Nanobody design against a Euzebyales antibiotic biosynthesis monooxygenase

Starting nanobody: QVQLAESGGGLVQAGGSLRLSCAASGRTSSIGRMGWFRQAPGKERDFVAGIWWFDGSPYYADSVKGRFTITRDNYKNTLYLQMDSLKPEDTAVYYCKGVVSRRRRGELYDVWGQGTLVTVSS

Target monooxygenase, possibly one domain of the protein: MAFGRIVFYPGGTEAQYQAVIDEIGPAFSDVPERIFHTAGASDGGWLMVIIWTSKEAFQRWAQEHIVPAHQRAGERGWQSQPETTDFETLHVLT

Here is the predicted structure of the unmutated complex.
Amino acid sequence: MAFGRIVFYPGGTEAQYQAVIDEIGPAFSDVPERIFHTAGASDGGWLMVIIWTSKEAFQRWAQEHIVPAHQRAGERGWQSQPETTDFETLHVLT
Amino acid sequence: QVQLAESGGGLVQAGGSLRLSCAASGRTSSIGRMGWFRQAPGKERDFVAGIWWFDGSPYYADSVKGRFTITRDNYKNTLYLQMDSLKPEDTAVYYCKGVVSRRRRGELYDVWGQGTLVTVSS
């Protein structure tokens, strides 16, 4: 079983998403524990769906890379609290 | 609505310290970020420090890093700015800002306090 998360940022924008990704830098690519990542604009905000080999692997990577990157992005990053839904995925087709 | 009220400004000598407070009231569960901005006479309002309300992660303008500390108290819905090693260049009106969700999903707006004056004498 793999770990899934849906994340929605009310009022979130492509620019805010890109600002955080830019601050993560090369570490964003080539992550063996990442199975799936998609992101885009949706109904008044920014929606992401991620699938990782485990929640622990994602949390470790997020602590190491996302948290510091978001702090470096500062005011360019997310402005709202995210809405999250976690799920256990049985079946992933791409 | 969300309302913000700053306090703690005053006159202090260079090298001194002050602690600013910003009390939030109203629909405070809709706050995503809070922060401090300042405006010196004849200048634009500049970013000082912010905090992402979700997890309390702080971030700072380069000019105040290591001297200022932003914190929050979720029970009191209050944002603090501890200002140490103050310089005359820190003299400004300090404003608290909150980024707030409207009831309709996806709409955000800024809320500002009235400001509190900080004067740092040499």

The starting design sat across the target's H70–Q71 helix and the following loop, G74–P82 (both chains are numbered sequentially, without an antibody scheme). Binder CDR2 lay against the helix and both ends of the loop, while R33 of CDR1 hydrogen-bonded to target H70 and the loop backbone. Binder F47, Y59 and K97 surrounded target E75, and CDR3 reached target G11, S80 and E83. All structures and binding effects described here were computed, not measured.

1. The first mutant was Y59F/R105K. Binder Y59 rested against target G74 and E75 and hydrogen-bonded to E75, while R105 formed a salt bridge with target E83. Predicted affinity was far lower, and no reliable complex emerged. Phenylalanine lacks tyrosine's hydroxyl and lysine is shorter than arginine, so either polar contact may have suffered.

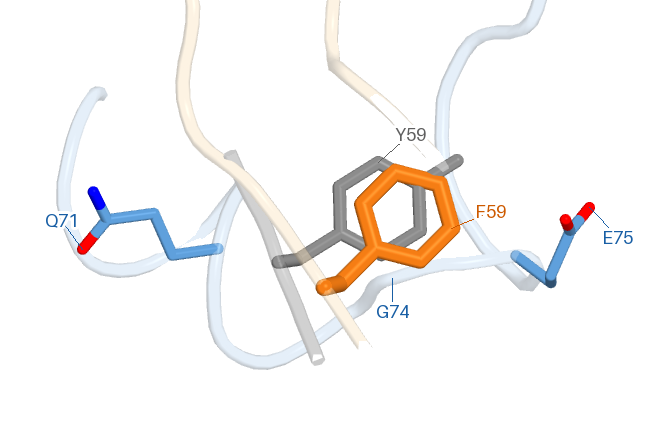
Y59F beside target Q71, G74 and E75, with the old side chain gray, the new one orange and target residues blue. Only one of the repeated predictions is pictured each time, with dashes for its possible hydrogen bonds; a bond that most other predictions lack is treated as absent in the text.

2. F54H/G106E changed a ring lying against target Q81 and P82 and a CDR3 glycine that grazed target P10, G11 and G44. The calculation strongly disfavored the pair and could not place the binder with confidence. Histidine may have covered the proline poorly, or glutamate may have crowded the space around the glycine.

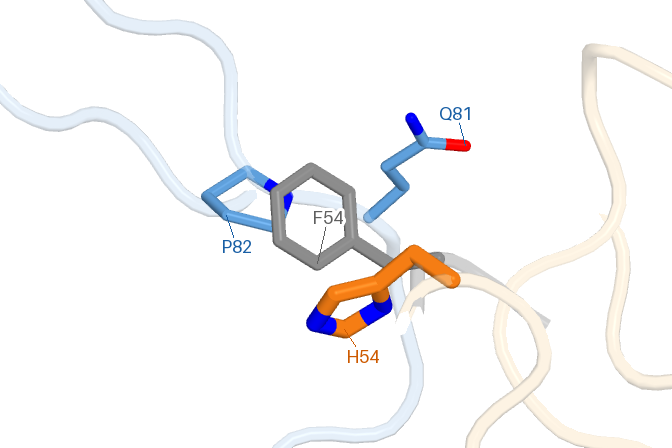
F54H beside target Q81 and P82.

3. Y59F/G106K removed the hydroxyl next to target E75 and put a long side chain near target G11 and G44. This was expected to reduce affinity sharply, and the binding mode was uncertain. The result shared with mutant 1 cast suspicion on Y59F, although G106K could also have contributed.

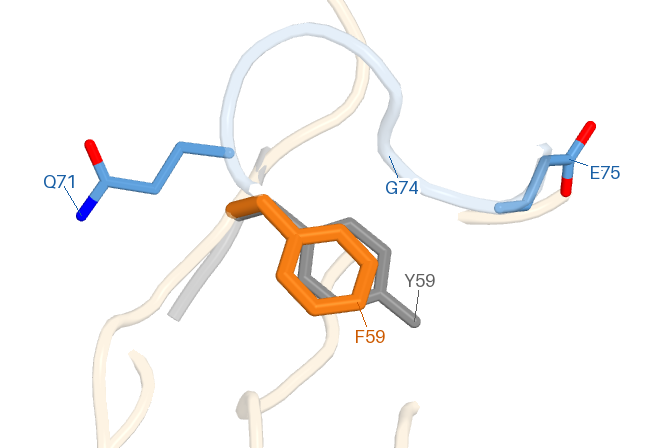
Y59F beside target Q71, G74 and E75.

4. G32I/F54Y/Y59D altered a CDR1 glycine skimming target Q79–Q81, the ring against target P82 and the tyrosine bonded to target E75. Predicted affinity fell steeply, with no dependable pose. Aspartate could have repelled E75, and isoleucine might not have fitted so near the loop.

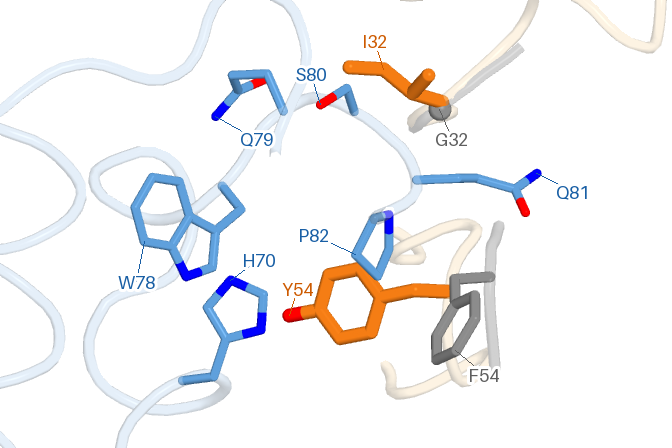
F54Y and G32I laid onto the earlier pose, near target H70 and W78–P82.

5. In I31V/G32R/Y59N, the mutations fell on I31, whose backbone hydrogen-bonded to target Q81, the adjacent glycine and the tyrosine at target E75. The mutant was heavily disfavored by the calculation and found no convincing placement. Valine retains the backbone groups, so added bulk at 32 or loss of the ring at 59 seemed likelier causes.

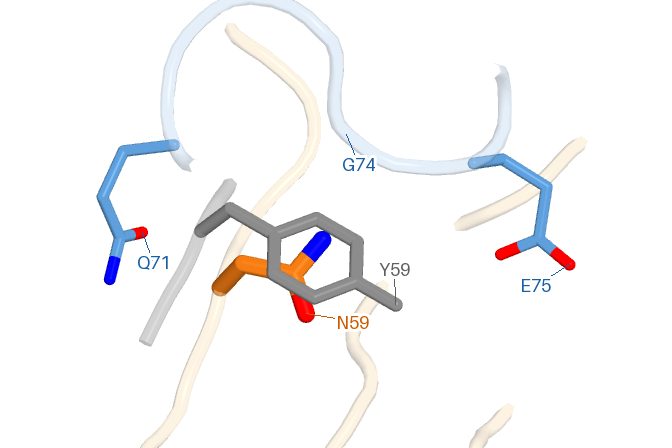
Y59N beside target Q71, G74 and E75.

6. G32N/R33H/F54Y replaced the glycine near target Q79, the ring against target Q81 and P82, and R33, which bonded to target H70 and the backbone of G74 and W78. Predicted affinity was much lower and the pose unresolved. Histidine may have been too short to reach those backbone groups, but its effect was not isolated.

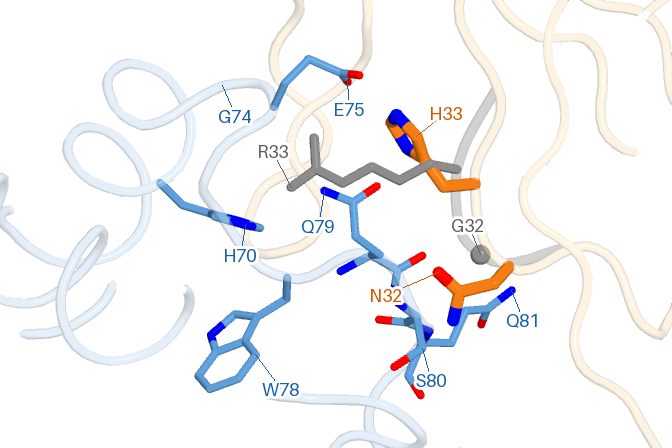
R33H and G32N laid onto the earlier pose, near target H70, G74, E75 and W78–Q81.

7. W52Y/F54W/S57I changed CDR2 where W52 touched target H70 and P82, F54 touched Q81 and P82, and S57 touched Q71. The combination was expected to enhance affinity and became the working design. Y52 stayed against target H70 and hydrogen-bonded to its backbone, W54 spread across target Q79–P82, and I57 reached target V67 as well as Q71. Binder R33 also gained a bond to the target G77 backbone, and Y59 met target Q71. Broader nonpolar coverage and the new hydrogen bonds plausibly helped, though no single mutation could be credited.

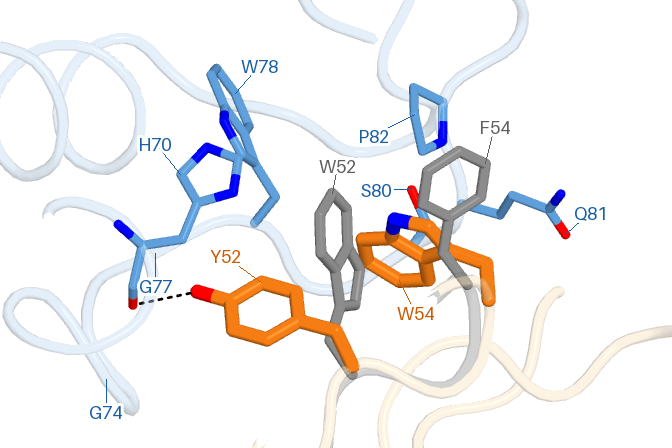
W52Y and F54W near target H70, G74, G77, W78 and S80–P82.

8. Y52F/I57T modified the tyrosine bonded to the target H70 backbone and the isoleucine against target V67 and Q71. Predicted affinity was lower than for the working design. F52 still touched H70 but lost the hydrogen bond, and T57 kept Q71 but lost V67. This suggested that the hydroxyl, the longer hydrophobic side chain or both were useful.

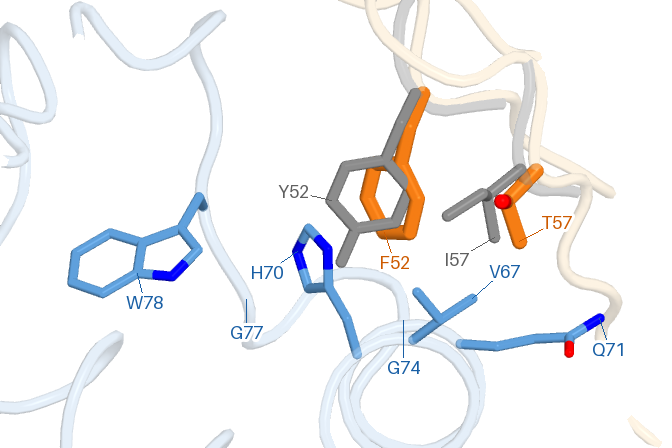
Y52F and I57T near target V67, H70, Q71, G74, G77 and W78.

9. P58G/V99T changed a proline whose backbone bonded to target Q71 and a valine brushing target Q79. The calculation disfavored it. Both contacts persisted, while binder R33 lost its bond to the target G77 backbone. Glycine may have loosened CDR2, but the local contacts offered little explanation.

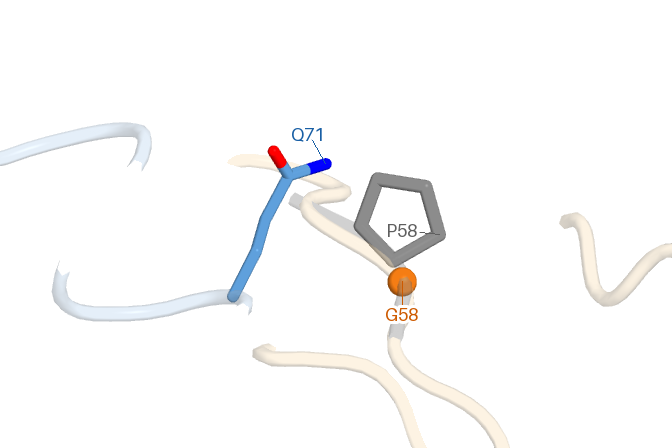
P58G beside target Q71.

10. Next came R33K/Y59T. In the working design, R33 bonded to the backbone of target G74, E75 and G77–Q79 and formed a salt bridge with E75; Y59 lay on target Q71, G74 and E75, bonding to the last. Predicted affinity was far lower. K33 kept the salt bridge and the G74 and Q79 bonds but lost the others, and T59 no longer reached E75. Binder Y52 lost its bond to target H70, and contact with target Q79 passed from W54 to V99. Either mutation might have unsettled the interface.

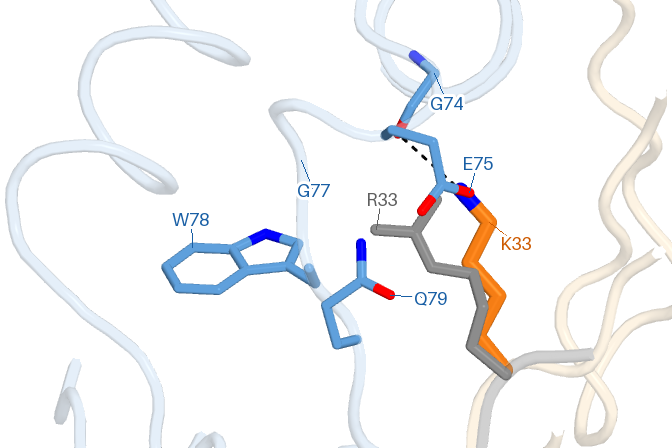
R33K beside target G74, E75 and G77–Q79.

11. R33V/Y52V/V99S shortened the arginine bonded along the target loop, the tyrosine at target H70 and the valine near target Q79. A large drop in affinity was predicted, without a trustworthy complex. Valine side chains cannot form hydrogen bonds, which probably mattered at 33 and 52.

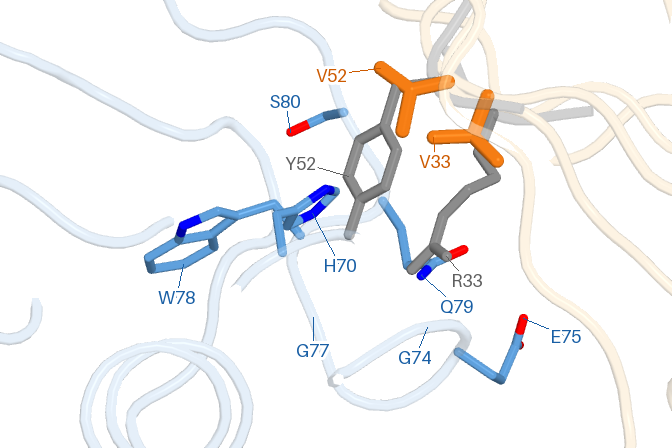
R33V and Y52V near target H70, G74, E75 and G77–S80.

12. R33K/S101T paired lysine in place of the loop-binding arginine with a mutation at a CDR3 serine that had no consistent target contact. It was favored by the calculation and became the working design. K33 bonded to the backbone of target G74, W78 and Q79, without the E75 salt bridge, and T101 lightly touched target S80. These contacts did not explain the gain. Lysine was nevertheless acceptable here, pointing to Y59T as the likelier liability in mutant 10.

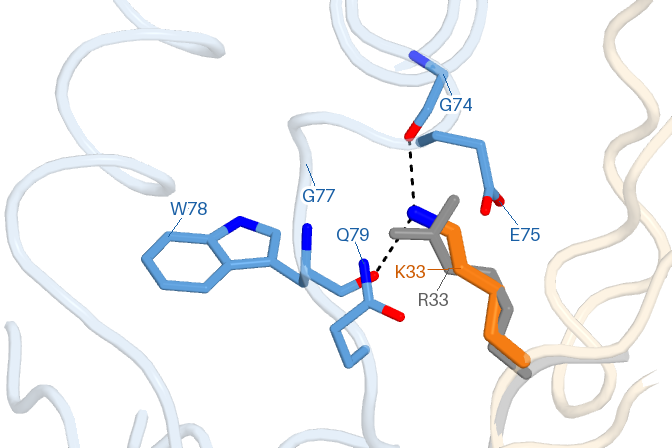
R33K beside target G74, E75 and G77–Q79.

13. G32W/Y59G/G106W put tryptophans at the glycines near target Q79 and G44 and removed the tyrosine side chain spanning target Q71, G74 and E75. Predicted affinity dropped greatly, and the docking was unreliable. Crowding at either glycine site or a gap at 59 could have been responsible.

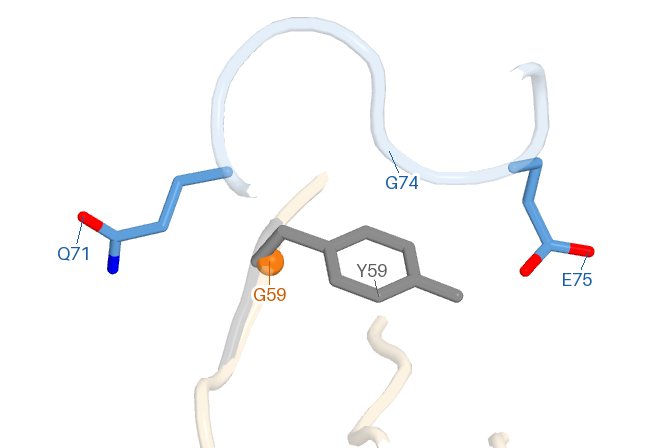
Y59G laid onto the earlier pose, beside target Q71, G74 and E75.

14. G32M/Y59F/K97S changed the glycine near target Q79, the tyrosine bonded to target E75 and a lysine now only marginally touching E75. The calculation strongly disfavored it, leaving the pose in doubt. E75 may have been deprived of polar partners, though methionine at 32 was another possible cause.

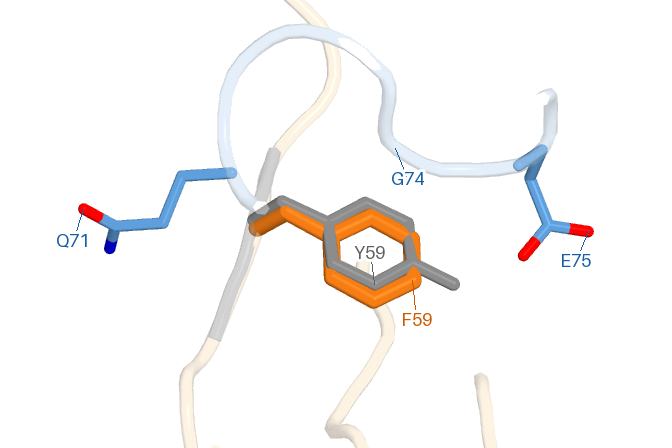
Y59F laid onto the earlier pose, beside target Q71, G74 and E75.

15. D55N/P58A/R103N replaced two charged residues lacking steady target contacts and the proline whose backbone bonded to target Q71. Predicted affinity was higher, and this became the working design. Neither asparagine engaged the target consistently, and A58 only grazed Q71. Elsewhere, binder W54 gained target W78, I57 gained target H70, and R104 took over the target E83 salt bridge from R105, which also left target F8. The benefit seemed indirect, perhaps from CDR2 and CDR3 settling differently.

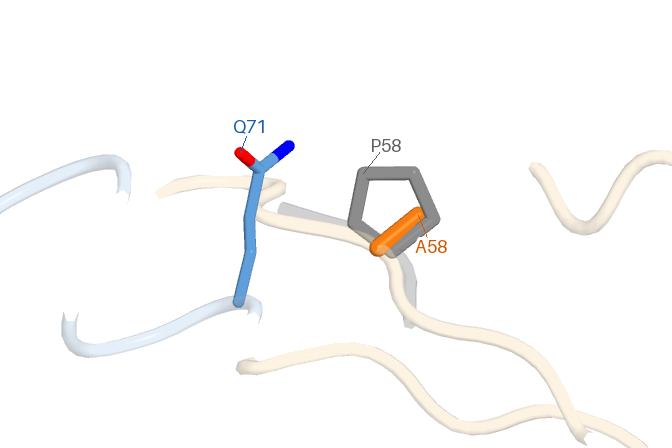
P58A beside target Q71.

16. K33D/Y59N/R105N altered the lysine bonded to the target loop backbone, the tyrosine at target E75 and an arginine now just brushing target G44. It was expected to reduce affinity greatly and gave no credible pose. Aspartate cannot donate lysine's hydrogen bonds to backbone carbonyls, and asparagine probably could not span the tyrosine's site.

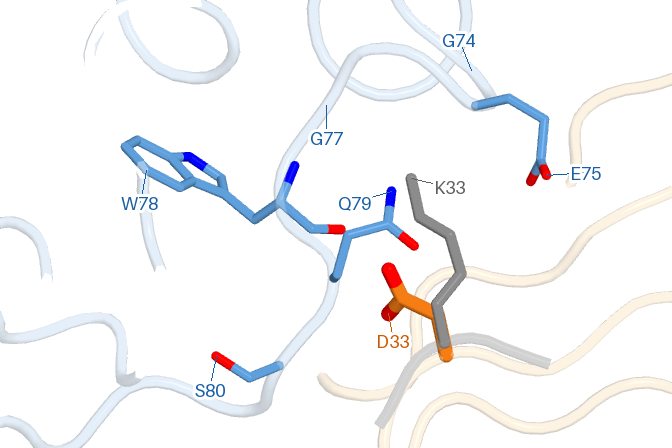
K33D laid onto the earlier pose, beside target G74, E75 and G77–S80.

17. G32Y/Y59L/R104K changed the glycine skirting target Q79–Q81, the tyrosine at target E75 and the arginine that lay on target F8 and paired with E83. Predicted affinity was much lower, with the binder's position undetermined. Bulk at 32, the missing hydroxyl at 59 or altered reach at 104 could each have contributed.

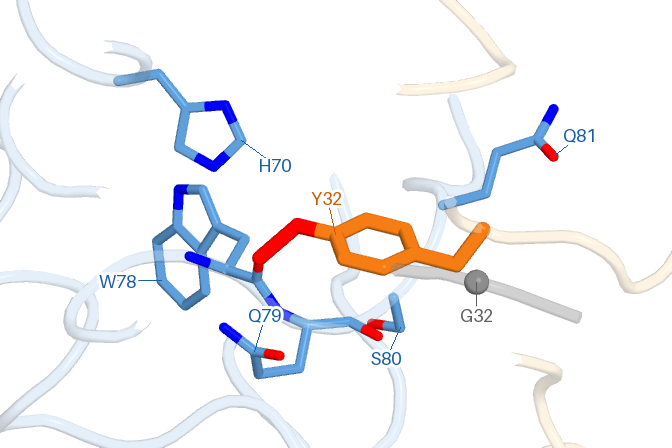
G32Y near target H70 and W78–Q81.

The best design was mutant 15, which carried R33K/W52Y/F54W/D55N/S57I/P58A/S101T/R103N. Its interface was confidently modelled, and its predicted affinity was far higher than that of the start.

Final nanobody: QVQLAESGGGLVQAGGSLRLSCAASGRTSSIGKMGWFRQAPGKERDFVAGIYWWNGIAYYADSVKGRFTITRDNYKNTLYLQMDSLKPEDTAVYYCKGVVTRNRRGELYDVWGQGTLVTVSS

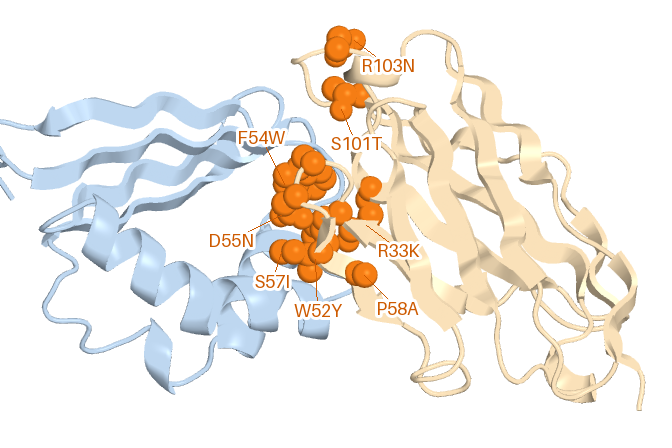
The final complex, with the target pale blue, the binder pale orange and side chains that differ from the start as orange spheres.

The predictions favored a binder that covered the target's helix and loop while hydrogen-bonding to their exposed backbone. That meant a long, positive side chain at binder position 33, with lysine reaching target G74 and W78, and tyrosine at 52 bonding to target H70 and G74. A broad tryptophan at 54 suited target W78–P82, and hydrophobic isoleucine at 57 suited target V67, H70 and Q71. Tyrosine at 59 supplied a ring and a hydrogen bond at target E75, with binder F47 alongside. In CDR3, V99 and L108 added nonpolar contact, an arginine paired with target E83, and G106 bonded backbone to backbone with target G44.

The calculation argued most consistently against replacing Y59, even with phenylalanine. It also disfavored mutants with side chains at G32 or G106, short or acidic residues at 33, or no hydroxyl at 52. Every mutant combined several mutations, so these preferences remain inferences, particularly for the two glycines.